Student: The target is an Hpt domain-containing protein from Hydrogenophaga.

Target sequence: MQLIDHATLNELREALGDELDGIVKLYVDGLPEQSAHLVALLSASDWVALRRTAHSLKGSSISMGAEQLGALAAQIEKLAATGMGSTELDTAVARVAALALETANAYVESGWVRT

Starting minibinder: SEEERILAQMRRVAEFFRGRIEKLEEELLEAVRSGDEELAELTKRQIELEIEMFQLAMRRLIGIYREVQAAQ

Modelled complex:
């Protein structure tokens, strides 16, 4: 499983041209806040909001080709849907901040985000 | 021909976004069946974003097609 699906991003670039730049930047710039939000919701034991926030991260990640982050978000969504905490959920949420940073860096280093 | 290549590209883009939207429609149906209105609303917004990207892509490709026609 790739960190970033470059084939998806290439198809988006061919379709959207320069319009893709702003779309990717918006996604990447939002990752730190979404990561922090998941941690806060876990700490509050707000399983409903945790599931919904994870669902949004999953959707935007799949849309932009962030396969690993999308898979981690999907795992969090599934675990939160049980309506109770677990060590597996704690571990998954704890990984989000680091994986989101790696993902954001990959977009920048691969030239998908312009500074 | 260059026109045929652009038309083929339009079809590929349409199929690309159709596949993404179909997956989201399955998620929307499940949210509706479970009665989760907030999840359904979030999924609708994701579908709207995909449609907006599709419309932008098609506007761009139609413009290119017209330029190629004008050059002939």
């Amino acid at each position: 499983m790739q960190l970033i699906d470059h084939a998806t991003l290439n198809e988006l670039r061919e379709a959207l041209g320069d319009e893709l730049d702003g779309i990717v930047k918006l996604y990447v710039d939002g990752l730190p806040e979404q990561s922090a939000h998941l941690v806060a919701l876990l700490s509050a034991s707000d399983w409903v909001a945790l599931r919904r926030t994870a669902h949004s991260l999953k959707g935007s990640s799949i849309s932009m080709g962030a396969e690993q982050l999308g898979a981690l978000a999907a795992q969090i969504e599934k675990l939160a849907a049980t309506g109770m905490g677990s060590t597996e959920l704690d571990t998954a949420v704890a990984r989000v901040a680091a994986l989101a940073l790696e993902t954001a860096n990959a977009y920048v280093e691969s030239g998908w985000v312009r500074t | 021909s260059e026109e045929e290549r652009i038309l083929a590209q339009m079809r590929r883009v349409a199929e690309f976004f159709r596949g993404r939207i179909e997956k989201l429609e399955e998620e929307l149906l499940e949210a509706v069946r479970s009665g989760d209105e907030e999840l359904a609303e979030l999924t609708k917004r994701q579908i709207e974003l995909e449609i907006e990207m599709f419309q932008l892509a098609m506007r761009r490709l139609i413009g290119i097609y017209r330029e190629v026609q004008a050059a002939q």

Tutor: All structures and binding outcomes here are computed predictions, not measurements.

Student: What do Glu38Asn, Leu42Val and Leu61Lys do in the binder's second helix?

Tutor: Predicted affinity rises, and this becomes the parent sequence. Asn38 still touches target Arg52 but loses glutamate's salt bridge. Leu42 met only Arg52, whereas the compact Val42 also meets target His55 and Ser56. Lys61 hydrogen-bonds to the backbone of target Glu14, where leucine had no lasting contact. Elsewhere, binder Met53 gains target Met64, and binder Gln9 loses its bond to the Glu14 backbone. The new contacts may outweigh the losses, but no single mutation can take the credit.

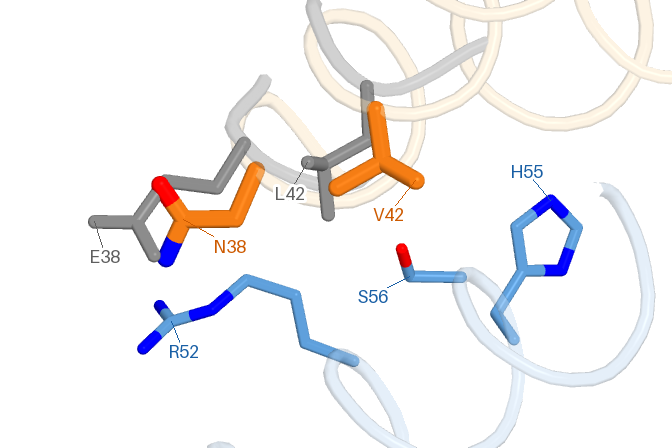
Leu42Val and Glu38Asn near target Arg52, His55 and Ser56, with old side chains gray, new ones orange and target residues blue. Each close-up shows one of several predicted models, with close polar atoms joined by dashes; only those that persist from model to model count as bonds in the text.

Student: How about Arg12His, Glu50Arg and Arg60Met?

Tutor: Computed binding goes down sharply, and the binder cannot be reliably placed. In the parent, Arg12 forms a salt bridge with target Glu14, Glu50 hydrogen-bonds to target Ser63, and Arg60 bonds to the Glu14 backbone while lying against target Leu16 and Gly17. Methionine's side chain cannot donate that bond, though any of these mutations could be responsible.

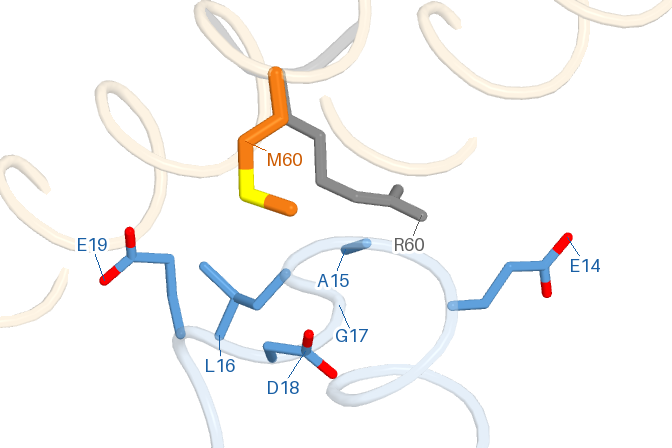
Arg60Met, overlaid on the parent's pose, near target Glu14, Ala15, Leu16 and Gly17.

Student: And Arg12Lys, Phe16Lys and Gly63Asp?

Tutor: This candidate is expected to be a much weaker binder, with an uncertain position. Lys12 keeps the charge that paired with target Glu14, and binder Gly63 had no persistent contact. Phe16, in the first helix, rests against target Glu11 and Leu12, so trading its ring for a charge is a plausible but unproven cause.

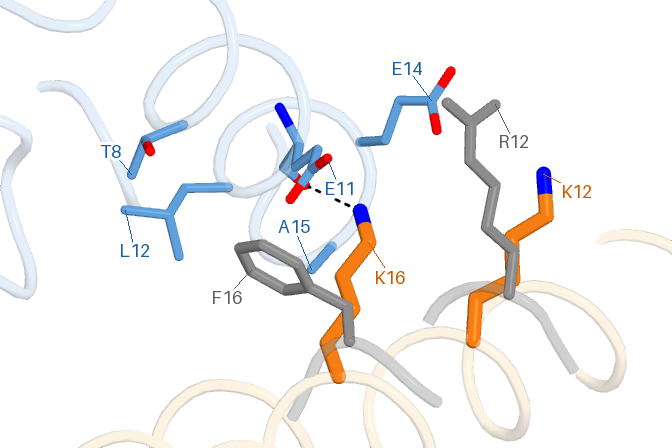
Phe16Lys and Arg12Lys near target Glu11, Leu12 and Glu14.

Student: What about Ala57Thr alone?

Tutor: It is predicted to be very harmful, leaving no dependable binding arrangement. Ala57, in the second helix, sits against target Ala15. I infer that there is little room for a larger side chain.

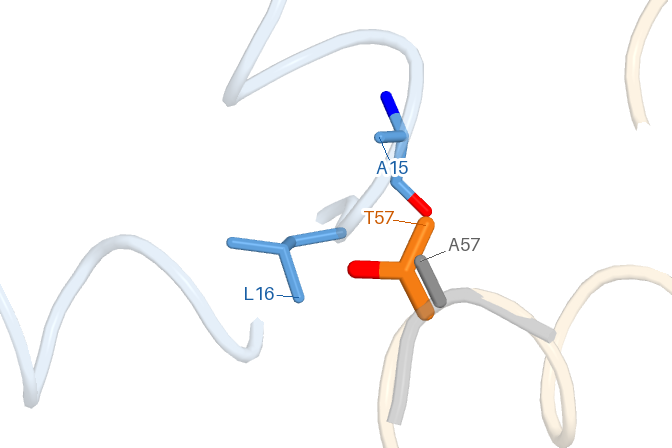
Ala57Thr, overlaid on the parent's pose, beside target Ala15 and Leu16.

Student: What happens with Gln46Lys?

Tutor: Predicted affinity falls steeply, and the placement becomes unreliable. Gln46, also in the second helix, hydrogen-bonds to the backbone of target His55. Lysine can donate hydrogen bonds too, so the neutral amide's particular fit probably matters.

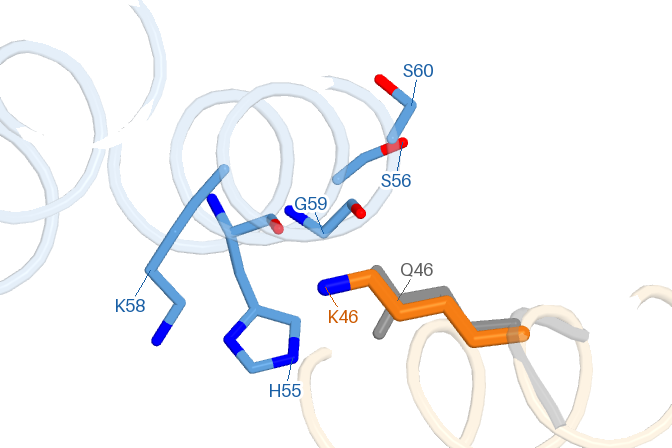
Gln46Lys, overlaid on the parent's pose, near target His55, Ser56, Lys58 and Gly59.

Student: And Glu27Lys, in the first helix?

Tutor: It is far inferior by the score, with no settled pose. Glu27 accepts a hydrogen bond from target His55, which charged lysine cannot do. The reversed charge may also be unwelcome near target Lys58.

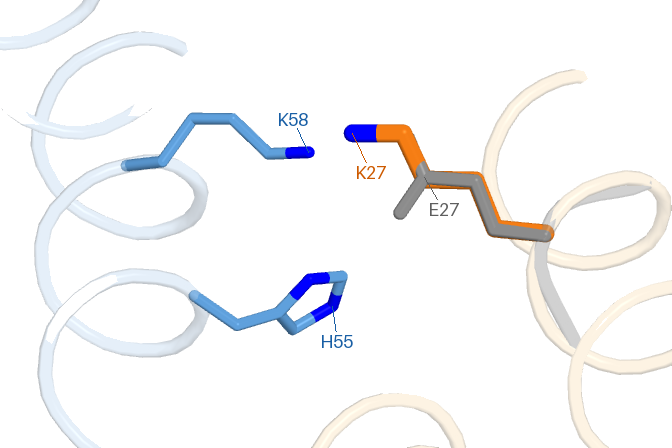
Glu27Lys, overlaid on the parent's pose, beside target His55 and Lys58.

Student: Suppose we combine Arg12Tyr, Phe17Asn and Glu27Asp.

Tutor: Computed binding drops a long way, and the docking is uncertain. Tyr12 cannot keep the salt bridge to target Glu14, and Asn17 replaces a ring that grazes target Leu12 and Ala15. Asp27 stays acidic but may be too short to reach target His55. These effects cannot be separated.

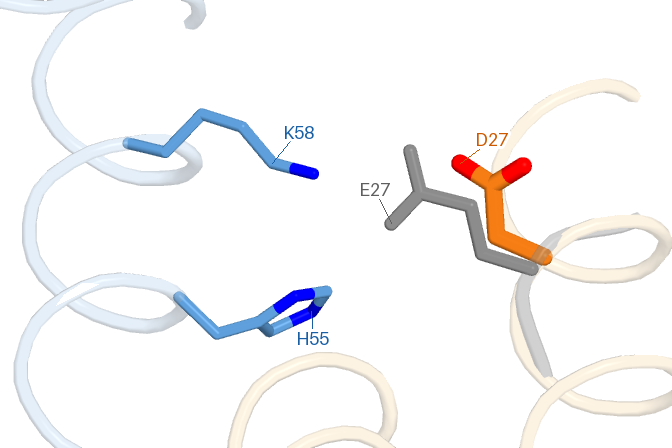
Glu27Asp, overlaid on the parent's pose, beside target His55 and Lys58.

Student: What does Leu39Ile do?

Tutor: Predicted affinity rises greatly, making this the new parent sequence. Near the start of the second helix, Leu39 touched target His55, while Ile39 touches both His55 and Arg51. The two side chains are equal in size, so branching closer to the backbone seems to fit this surface better.

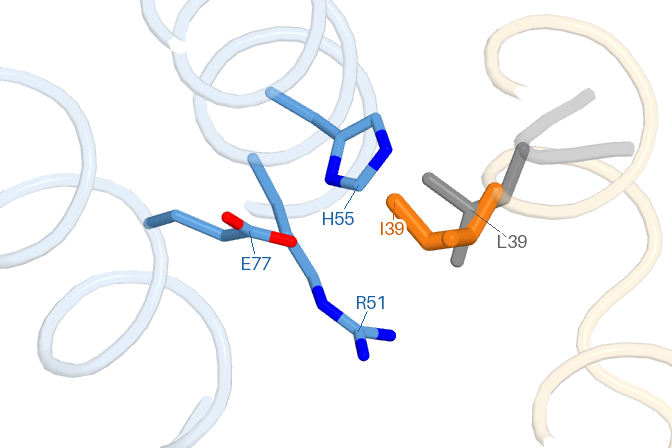
Leu39Ile near target Arg51, His55 and Glu77.

Student: On that parent, how do Gln9His, Phe16Tyr and Glu27Tyr fare?

Tutor: They are predicted to be very harmful together, and no clear pose emerges. In this parent, Gln9 hydrogen-bonds to target Glu14, Phe16 lies against target Glu11 and Leu12, and Glu27 only brushes target His55 and Lys58. The added hydroxyl at 16 or the new rings at 9 and 27 might fit poorly.

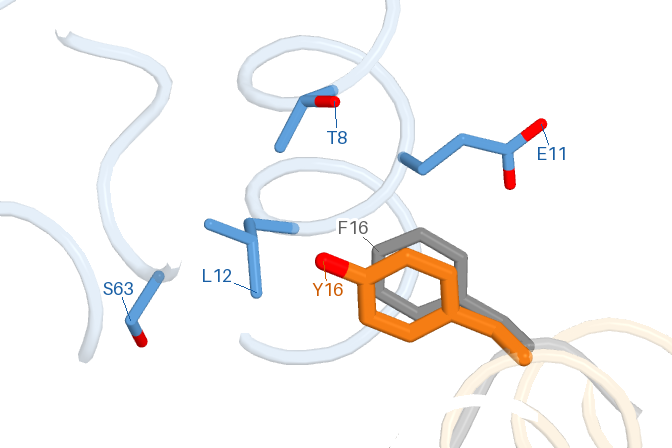
Phe16Tyr, overlaid on the parent's pose, near target Thr8, Glu11, Leu12 and Ser63.

Student: And Leu56Glu?

Tutor: Computed binding goes down heavily, without a trustworthy placement. Leu56, in the second helix, makes only slight contact with target Leu16, which hardly explains so large a loss. An acid may sit badly near that leucine and target Glu19.

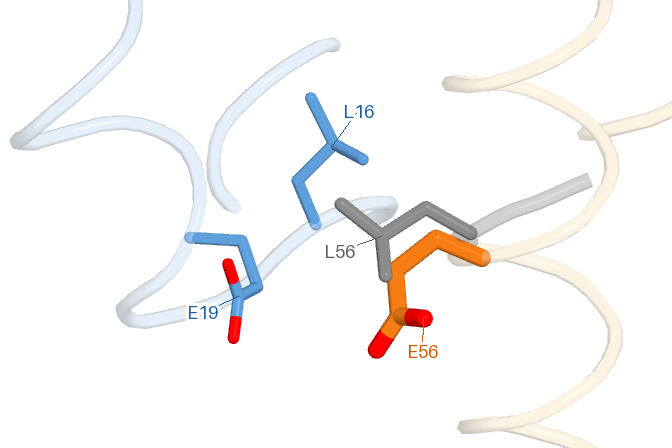
Leu56Glu near target Leu16 and Glu19.

Student: What about Gln9Glu, Glu27Lys and Gln46Ala?

Tutor: A much weaker binder is expected, and its position is unresolved. Glu9 puts an acid where glutamine bonded to target Glu14, and Ala46 cannot reach the target His55 backbone. Glu27Lys was already damaging alone on the earlier parent, so the other two need not be at fault.

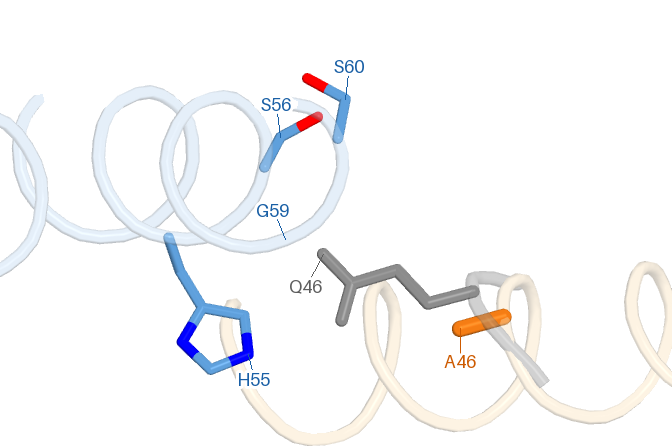
Gln46Ala, overlaid on the parent's pose, near target His55, Ser56, Gly59 and Ser60.

Student: How does Phe16His do?

Tutor: Predicted affinity falls substantially. His16 still touches target Glu11 and adds a hydrogen bond to it, but loses phenylalanine's contact with target Leu12. That suggests the hydrophobic contact is worth more than the new polar bond.

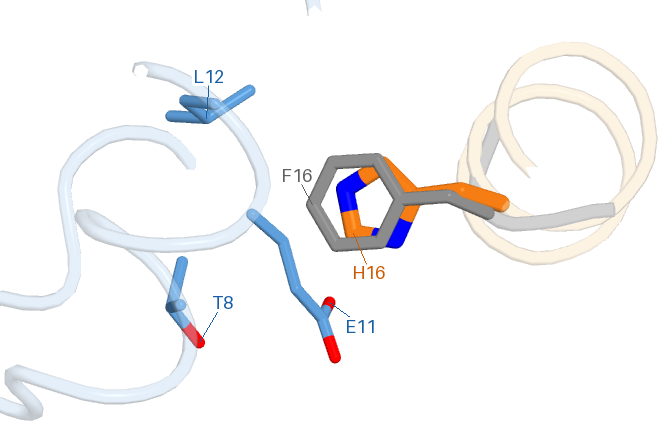
Phe16His beside target Thr8, Glu11 and Leu12.

Student: And Thr43Asp, Gln46Leu and Glu50Gln?

Tutor: By the score this candidate is far inferior, and its pose is doubtful. Along the parent's second helix, Thr43 hydrogen-bonds to target His55, Gln46 to that residue's backbone, and Glu50 to target Ser63. Leucine cannot make its bond, and the other mutations alter charge, so the whole polar row may be disturbed.

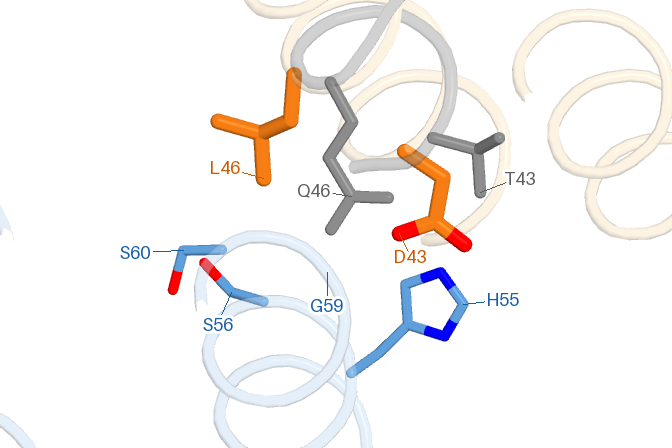
Gln46Leu and Thr43Asp, overlaid on the parent's pose, near target His55, Ser56, Gly59 and Ser60.

Student: What about Glu50Lys by itself?

Tutor: It is predicted to be severely harmful, with no credible docking. Glutamate can accept a hydrogen bond from the hydroxyl of target Ser63, while charged lysine cannot. The arginine and glutamine candidates are consistent with a preference for an acid here, though both carried other mutations.

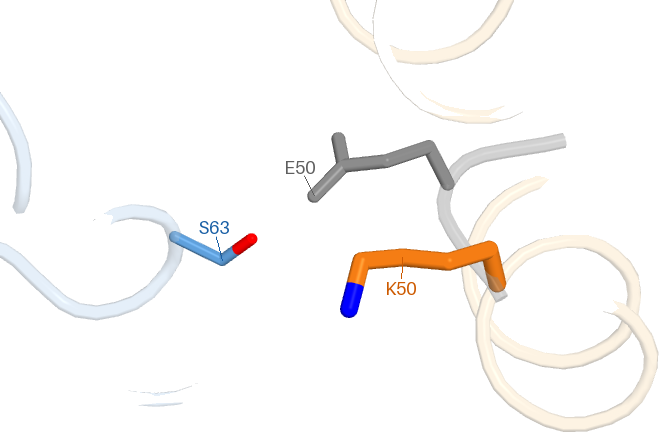
Glu50Lys beside target Ser63.

Student: How about Arg12Met, Asp36Gly and Ile39Val?

Tutor: Computed binding goes down markedly, and the arrangement is uncertain. The mutations remove Arg12's salt bridge, which in this parent is to target Glu11, and the one from loop residue Asp36 to target Arg51. Val39 also offers less surface than isoleucine to target Arg51 and His55. Any of these could contribute.

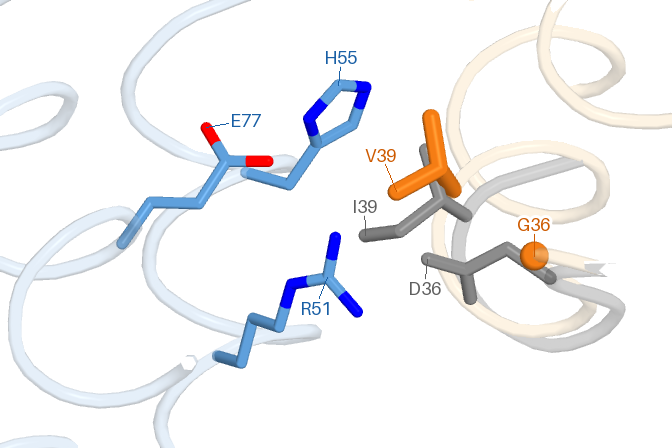
Ile39Val and Asp36Gly, overlaid on the parent's pose, near target Arg51, His55 and Glu77.

Student: And Phe17Met, Gln46His and Ala57Tyr?

Tutor: Predicted affinity falls far, and the binder has no well-defined placement. Phe17 touches target Leu12, Gln46 bonds to the target His55 backbone, and Ala57 nestles against target Ala15 and Leu16. Since even threonine was poorly tolerated at 57, crowding by tyrosine is plausible, but it is not isolated here.

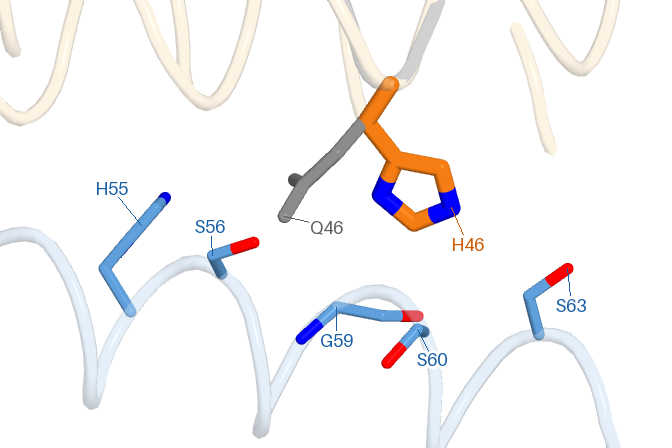
Gln46His, overlaid on the parent's pose, near target His55, Ser56, Gly59, Ser60 and Ser63.

Student: Which design is best overall?

Tutor: The one carrying Glu38Asn, Leu42Val, Leu61Lys and Leu39Ile. It has a confidently modelled interface and is expected to be a much stronger binder than the start.

Final sequence: SEEERILAQMRRVAEFFRGRIEKLEEELLEAVRSGDENIAEVTKRQIELEIEMFQLAMRRKIGIYREVQAAQ

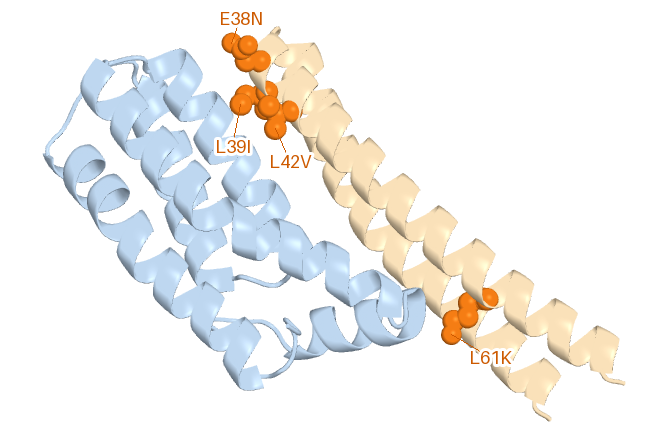
The whole final complex, with the target pale blue, the binder pale orange and side chains that differ from the start as orange spheres.

Student: So what does this target want from a binder?

Tutor: The predictions favor hydrophobic contact around target Leu12, Ala15 and Leu16, supplied by binder Phe16, Phe17, Met53 and a small Ala57. Around target Arg51, Arg52 and His55, they favor branched Ile39, with Val42 alongside. Binder Thr43 and Gln46 provide hydrogen bonds to target His55, and binder Arg20 and Glu50 to target Ser63. Complementary charges complete the modelled interface: binder Asp36 with target Arg51, and binder Arg12, Arg60 and Lys61 around target Glu11 and Glu14, although these were never tested singly.

The clearest things the predictions disfavor are lysine at binder positions 27, 46 or 50, an acid at 56, extra bulk at 57, and a polar replacement for Phe16, even one that adds a hydrogen bond.